A minibinder against a Flavobacteriaceae VCBS repeat-containing protein

The binder covered a surface of loops and strands on a VCBS repeat-containing protein from Flavobacteriaceae. Tyrosine rings and nonpolar side chains lay there among charged groups and backbone atoms available for hydrogen bonding. All structures and outcomes described here came from computation rather than experiment.

Target sequence: MSCKQKTSESELKTNEPKEIVSEENIIVCKEQSQNGIEFKTCLKEYDFFQLKSLDGKELYRNDNNPYEFVFTDFNEDGFLDIELHFITNVPDVNEILIFNSESNTFLEIENFSNFPSSVKIKNTNYYYSYHRSGCADSNWDSDLYFLESTKAVRIGNISGIGCEGEYETGIFISKVIGDNKELVKKVKREPEYYADKWDFIKNYWTKNYKLYE

Starting binder, 74 residues: MDRDYLEILDNLPKTQQNKVLRYVHEKLKEEGIDVNSEKALDKLIKEVLEKNLEIRGFDKEPVITDEFIDSLKK

Predicted structure:
Amino acid sequence: MSCKQKTSESELKTNEPKEIVSEENIIVCKEQSQNGIEFKTCLKEYDFFQLKSLDGKELYRNDNNPYEFVFTDFNEDGFLDIELHFITNVPDVNEILIFNSESNTFLEIENFSNFPSSVKIKNTNYYYSYHRSGCADSNWDSDLYFLESTKAVRIGNISGIGCEGEYETGIFISKVIGDNKELVKKVKREPEYYADKWDFIKNYWTKNYKLYE
Amino acid sequence: MDRDYLEILDNLPKTQQNKVLRYVHEKLKEEGIDVNSEKALDKLIKEVLEKNLEIRGFDKEPVITDEFIDSLKK
């Protein structure tokens, strides 16, 4: 295991090992207040996030190696929610703790990591996600959903298939009920990759979300 | 090499995946590159895994240790 430090006799003078683990494992805690409720957020980067009451009671913990958190009003209800950020090979994978102003508690949206890169459709209670799903970034998915308390309820899907092979290429738009997809539209994928798949996704969902209600 | 490095990453033990992804994330932040850029993620993940396989042999699976990650930080 320890490669004998061939570098030095100076290592011998480290028989009193210096404790520098705390420098890489610094836990940063900060007191917070919202709606008359005080709490404490603690982050150990790339390790855990913890939410505590001021007297030290653990209210929530995430051990899946978050590197950051931010406060954001995710559902636009006027109260700040907590957004946890994770590194994966899929960009913008997050978890959300929604602040419930009636109970003064934070509640995790269930399985929110299934909805990367989520964007709220302006002036609605609908959201859409985006993630790559194979063949480098030529295959991708975007889901339309709404929040029912702490559950994201998926009601639509756009699937881009950009690589020839087992499946037909194209953009496939489906209505979703539970685990079932019903294809409602197919758009031919042109030989030149349209430069703006994100604009297609944004424009389609913004204009058509009501069809999936 | 036309290997699917994202699939190779996904098949590593979770702790090793996290070592690669943390290095890549910190490298992108250091360079001022958007950490959510798909192209930048793919490029660096490929570079890290290729360097590991250059050492171990391209017919083997990568093994990502702290020693290997440290060697990239020069």

At the outset, D10 in the binder's first helix hydrogen-bonded to target N89. In the second helix, N18 bonded to target N65, while L21, R22 and H25 covered target Y46, Y67, I87 and T88. Binder loop residue N36 met target P91 and D92. In the third helix, E38 and L41 lay against target P91, E38 bonded to target Y130, and D42 formed a salt bridge with target R132. This sequence was the first working design.

Trial 1. With R22F+S37D+L41R, the modelled interface improved. Binder R22 had touched only target Y46, whereas F22 also reached N65 and I87. Binder R41 kept leucine's contact with target P91 and added a hydrogen bond to the T88 backbone, despite the nearby positive charge of R132. Binder E26 newly engaged target Y46, and position 37 made no steady contact. Broader aromatic packing and the added bonds plausibly contributed. All three mutations were carried forward.

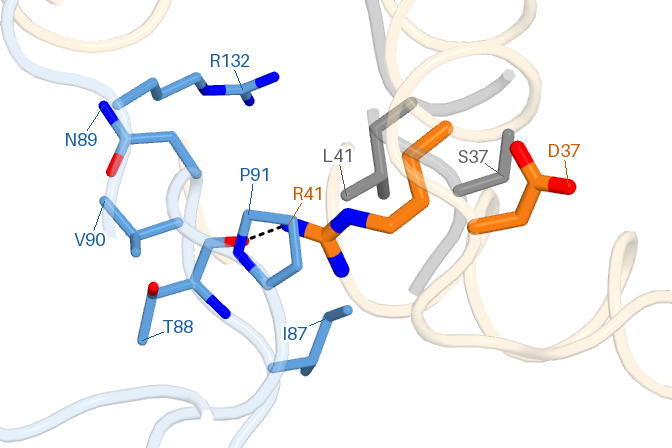
L41R and S37D with target I87 to P91 and R132, showing old side chains in gray, new ones in orange and target residues in blue. Each close-up shows one of several predicted models, with close polar atoms joined by dashes; the text follows the consensus of the predictions, so the two can differ.

Trial 2. L6D+R41Q+D42S left predicted binding about the same. Binder Q41 preserved the bond to the target's T88 backbone and also bonded to R132. The salt bridges from binder E38 and D42 to target R132 disappeared, but D6 supplied a new one and S42 a hydrogen bond. Gains may have balanced losses, and the working design stayed unchanged.

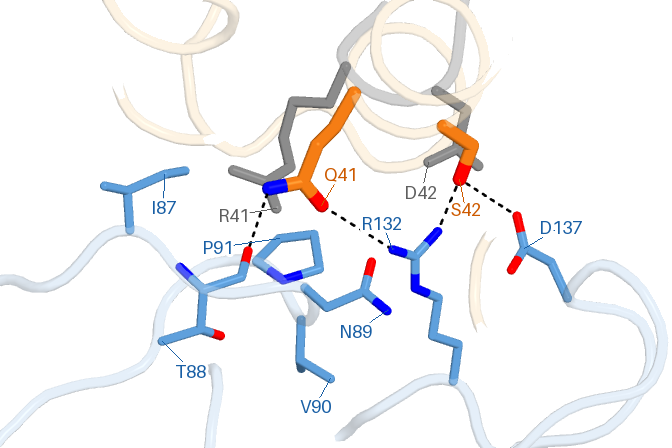
R41Q and D42S with target T88, P91, R132 and D137.

Trial 3. E7K+F22R+R41L was predicted to bind more weakly and was dropped. Binder position 22 lost target N65 and I87, position 41 lost its bond to target T88, and binder E26 left target Y46 as the pose shifted. Position 7 had no lasting contact. Undoing the earlier gains probably explained the decline.

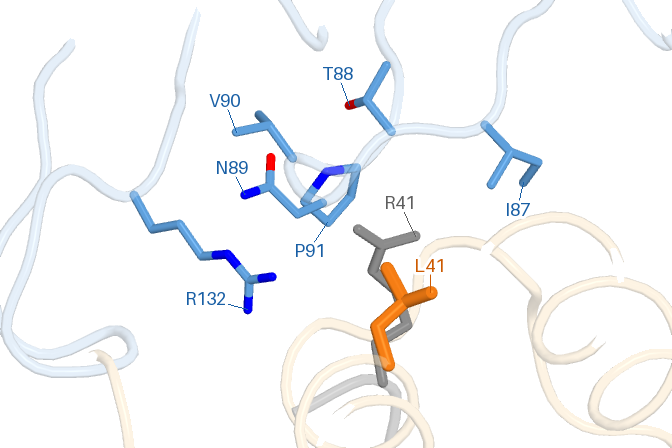
R41L beside target I87 to P91 and R132.

Trial 4. V24I+P62L was expected to help, and both mutations joined the working design. Neither binder position steadily touched the target before or after, and binder E38 lost its salt bridge with target R132. The contacts did not explain the gain, which might have arisen within the binder's own fold.

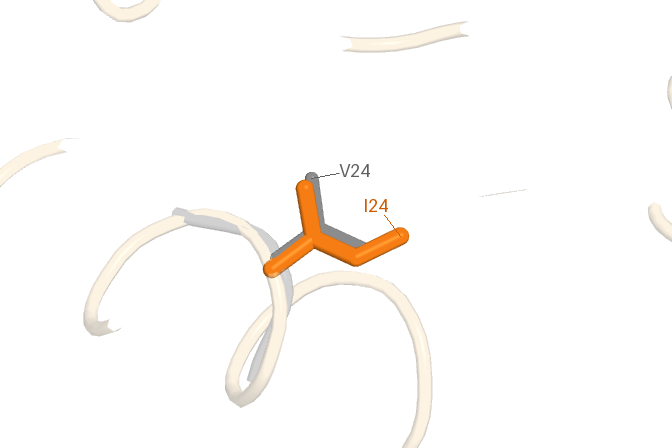
V24I, with no target residue near enough to draw.

Trial 5. The modelled interface deteriorated with R3I+L6G+F22L, which was set aside. Binder L22 retained target Y46 but not N65 or I87, and binder N18 and H25 lost their hydrogen bonds. Binder G6 kept the backbone bond to target N89, while I3 and D4 gained contact with target A136. The phenyl ring may have been supporting its neighbours on the second helix.

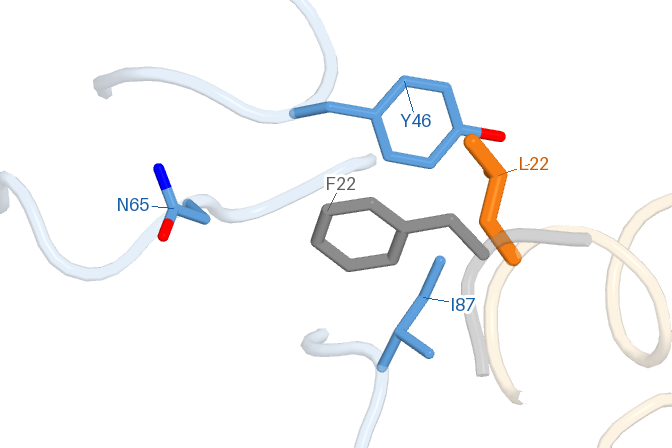
F22L with target Y46, N65 and I87.

Trial 6. L21S+F22L+K29F was expected to give a far weaker binder and was not kept. The variant could not be placed reliably, so its contacts were unknown. It shrank the binder side chains covering target I87 and removed the lysine paired with target E45, probably costing the second helix both packing and charge attraction.

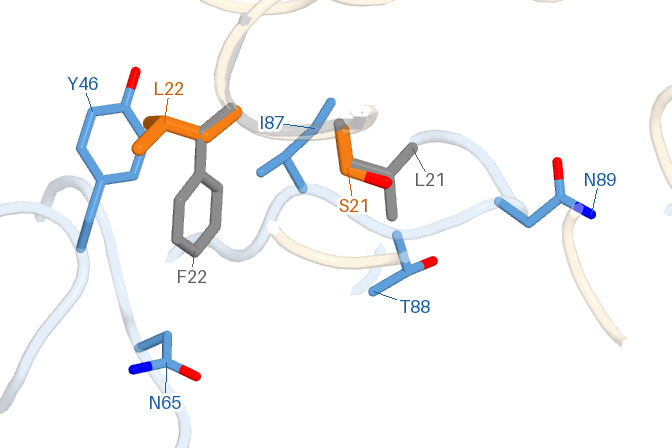
L21S and F22L laid onto the earlier pose, with target Y46, N65, I87 and T88.

Trial 7. L6N+H25F+N36M was predicted to bind much more weakly and was rejected. Its position on the target was uncertain. Binder H25 had hydrogen-bonded to target Y46, and binder N36 to the backbone of target D92. Phenylalanine and methionine are poor substitutes for such polar groups, although L6N could also have contributed.

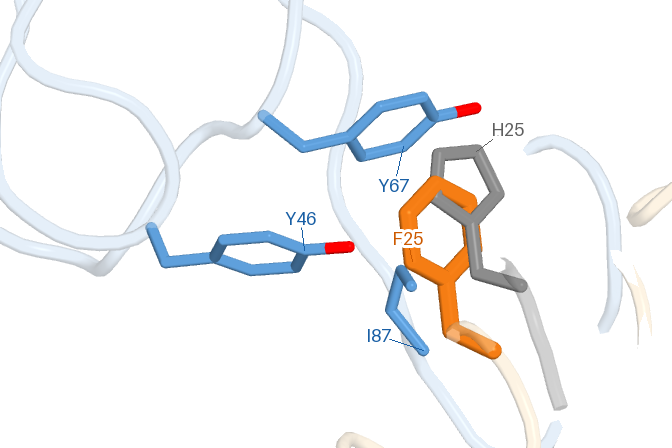
H25F with target Y46, Y67 and I87.

Trial 8. F22R+E26F+K74R was expected to hurt greatly and was discarded. Binder R22 bonded to the backbone of target Y46 but gave up N65 and I87. Binder F26 removed a like-charge pairing with target E45, yet lost glutamate's contacts with Y46, and binder K29 lost its salt bridge. Position 74 had no steady partner. Any relief from repulsion was apparently outweighed.

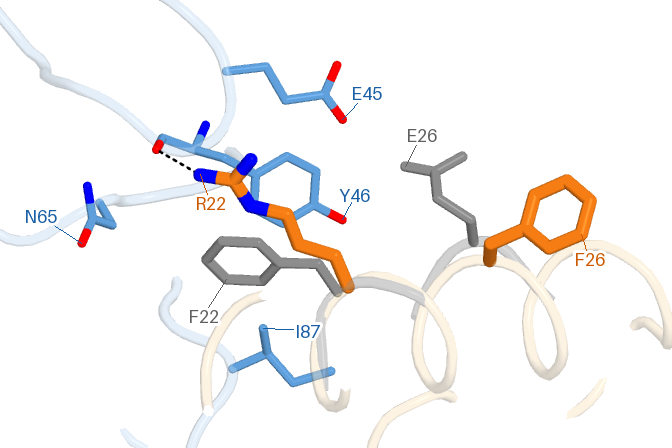
F22R and E26F with target E45, Y46, N65 and I87.

Trial 9. R3K+L9D+I45R made predicted binding far weaker and was not adopted. No dependable pose emerged. Binder L9 had rested against target N89, which binder I45 only grazed, while R3 had no steady contact. Placing charges at two nonpolar helical positions might have disturbed either the interface or the binder's fold.

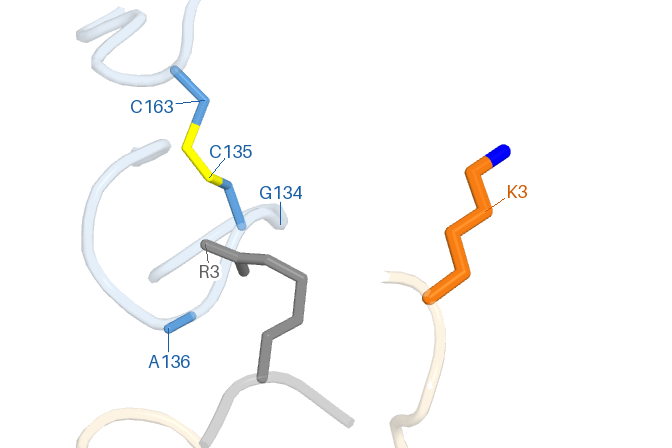
R3K laid onto the earlier pose, with target G134, C135, A136 and C163.

Trial 10. A much weaker binder was expected from R3L+L21R, so the working design stood. The variant's placement was unresolved. Binder L21 had fitted against target I87 and T88, where a long, charged arginine could be hard to accommodate. That made L21R the likelier cause, though it was not tested alone.

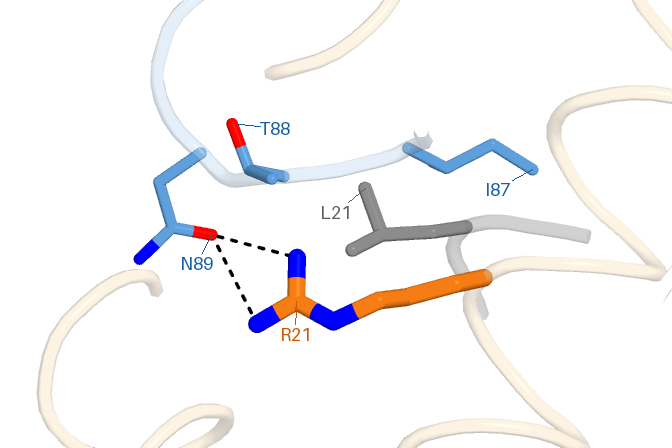
L21R with target I87, T88 and N89.

Trial 11. With F22K+R41M+S71E, the modelled interface deteriorated sharply, and the variant was dropped. Binder K22 touched only target Y46. Binder M41 lay against target N89 and P91 without arginine's bond to the T88 backbone. Binder E26 and K29 lost their hydrogen bond and salt bridge, respectively, and position 71 stayed off the interface. Methionine's added packing seemed insufficient to cover these losses.

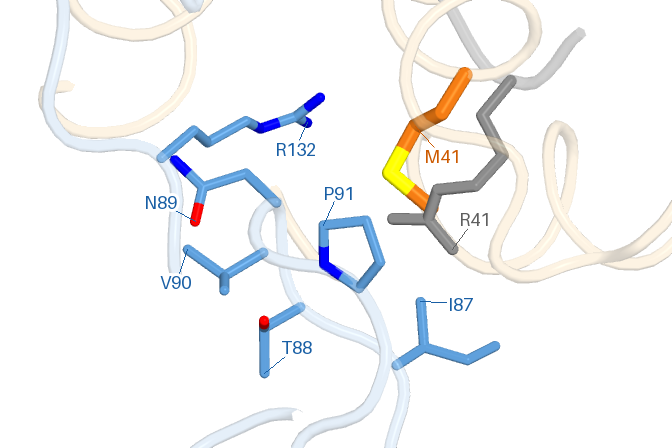
R41M beside target I87 to P91 and R132.

Trial 12. D10N+R41L was predicted to bind far more weakly and was rejected. Binder N10 still hydrogen-bonded to target N89 but lost aspartate's close packing there. Binder L41 touched target N89 and P91, but its side chain could not bond to T88. Either that missing bond or the lost charge at position 10 could have mattered.

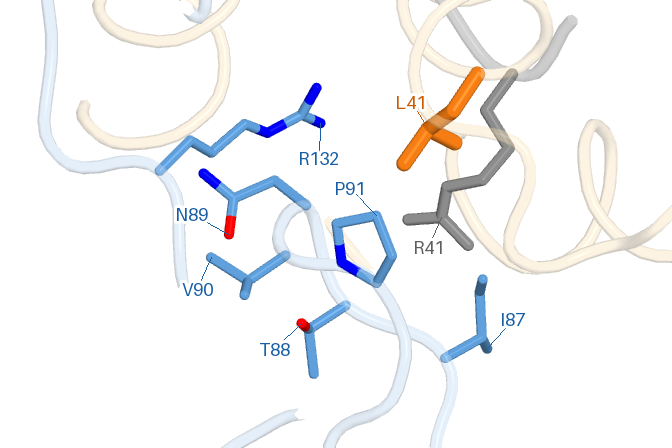
R41L with target T88, N89, P91 and R132.

Trial 13. I8E+K46E+S71E was predicted to bind more tightly, and all three mutations entered the working design. None of these binder positions had a steady target contact before or after. The added negative charge might have acted at longer range or on the binder's helices, but the contacts offered no explanation.

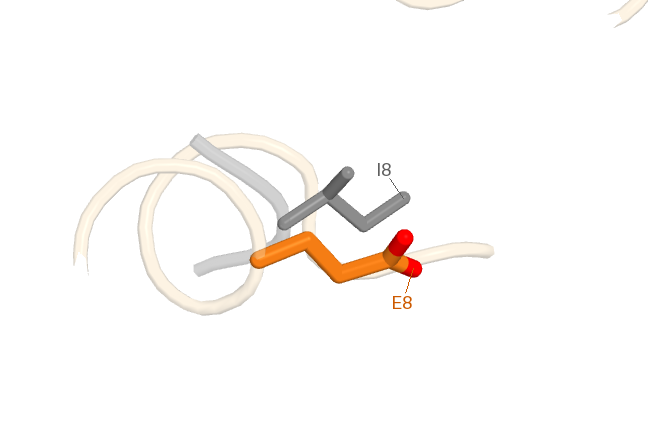
I8E, with no target residue near enough to draw.

Trial 14. D10N+N36R was expected to hurt severely and was not retained. Binder R36 still touched target D92 but lost asparagine's bond to its backbone. Binder N10 kept its contacts with target N89, while binder L6 lost its backbone bond there and binder D42 came near the like charge of target D137. The lost bonds suggested a cause, but D10N, shared with trial 12, also remained suspect.

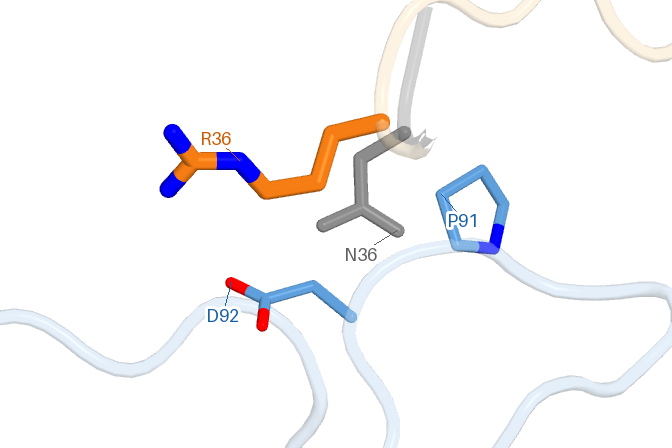
N36R with target P91 and D92.

Trial 15. L9G+F22Y+E38Y was expected to be a far weaker binder and was set aside. No reliable arrangement was found. Glycine removed the side chain that had met target N89 and may have loosened the first helix. Tyrosine at binder position 38 could not reproduce glutamate's salt bridge with target K197. The effect of the added hydroxyl at position 22 could not be separated.

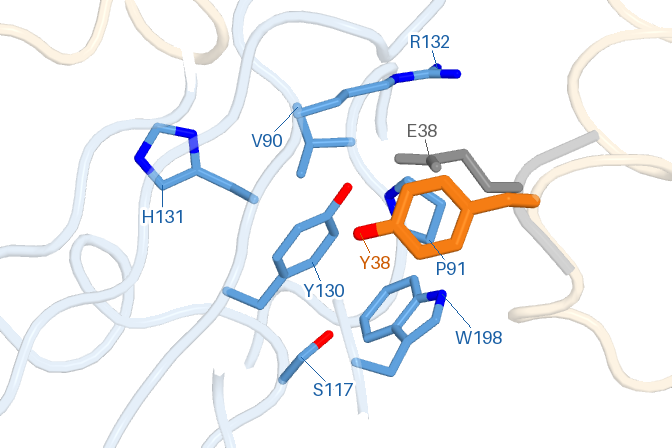
E38Y with target P91, Y130, R132 and W198.

Trial 16. Predicted binding weakened greatly with L9Y+K29Y+E38W, which was discarded. The new contacts were uncertain. Aromatic rings replaced binder L9 beside target N89, along with the charged partners of target E45 and K197. Lost salt bridges and crowding were both plausible causes.

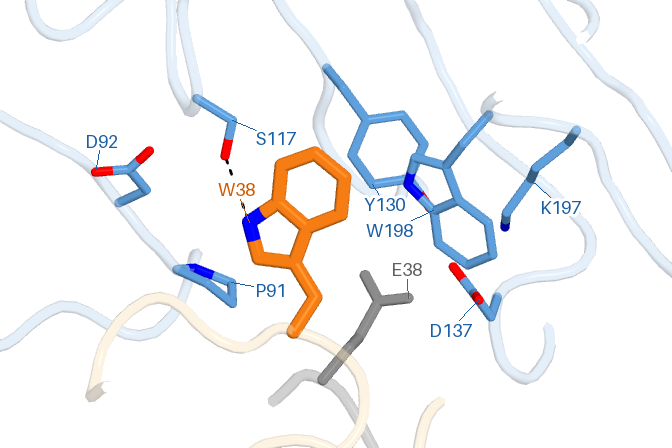
E38W with target P91, Y130, D137 and K197.

Trial 17. F22Y+V35R was predicted to bind much more weakly and was not kept. The model gave no trustworthy placement. Binder F22 had covered target I87, and binder V35 had brushed target Y67 and I87. A hydroxyl or a bulky charged group may have suited this largely nonpolar patch poorly.

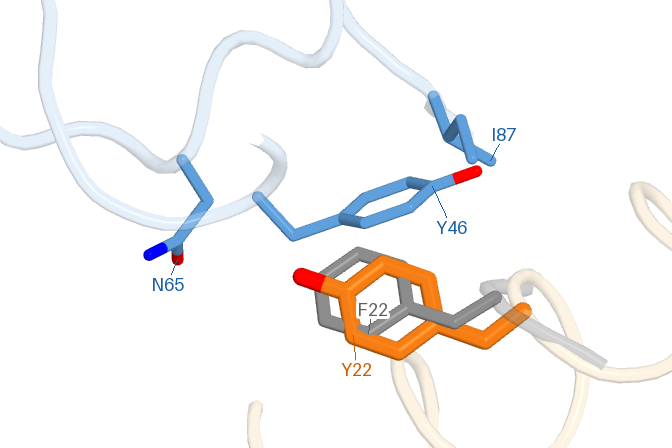
F22Y with target Y46, N65 and I87.

Trial 18. The modelled interface deteriorated steeply with F22K+E30K+K74R, leaving the working design unchanged. Binder K22 gained a salt bridge with target E24 and kept Y46, but lost N65 and I87. Binder K29 also lost its bridge to target E45, while positions 30 and 74 made no steady contact. The new ion pair apparently failed to compensate.

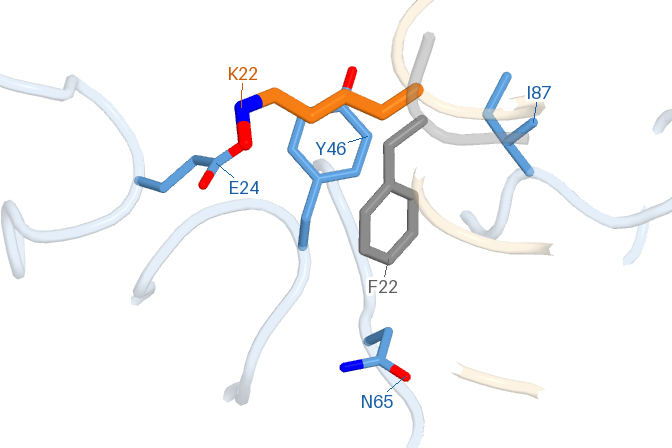
F22K with target E24, Y46, N65 and I87.

The best design came from trial 13 and carried I8E+R22F+V24I+S37D+L41R+K46E+P62L+S71E. Its interface was modelled with confidence, and it was expected to be a far stronger binder than the starting design.

Final sequence: MDRDYLEELDNLPKTQQNKVLFYIHEKLKEEGIDVNDEKARDKLIEEVLEKNLEIRGFDKELVITDEFIDELKK

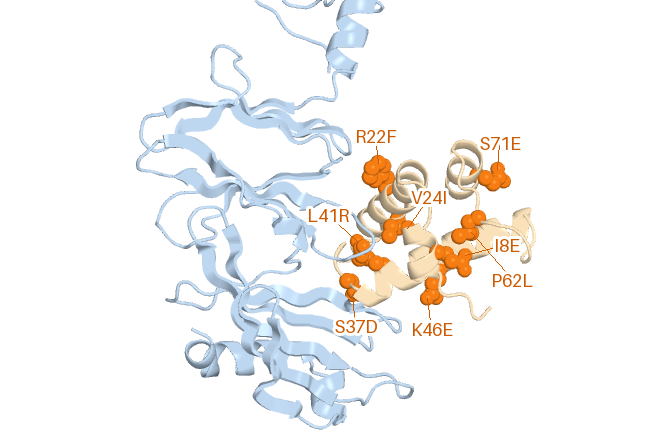
The final complex, with the target in pale blue, the binder in pale orange and side chains that differ from the start as orange spheres.

The predictions favored a second helix with a nonpolar centre and polar edges. Binder L21 and F22 covered the region around target I87, with phenylalanine also spanning Y46 and N65. Every variant replacing F22 with arginine, lysine, leucine or tyrosine fared worse, although each carried other mutations. Around this centre, binder N18 bonded to target N65, binder H25 and E26 to target Y46, and binder K29 paired with target E45.

Along the target loop from T88 to D92, the predictions favored hydrogen bonding alongside packing. Binder L9, D10 and the L6 backbone engaged target N89, while binder N36 and R41 bonded to the loop's backbone. Glutamine at position 41 kept that bond in a variant that fared about as well, whereas variants with leucine or methionine fared worse. Acidic side chains at binder positions 38 and 42 complemented target K197 and R132, though serine at 42 was tolerated in a variant where D6 supplied the bridge.

The changes to avoid, judged from combined mutations, were polar or charged residues in place of binder L9, L21 or F22, and bulky replacements that erased hydrogen bonds or salt bridges. Mutations away from the interface also brought predicted gains, for reasons the contacts did not reveal.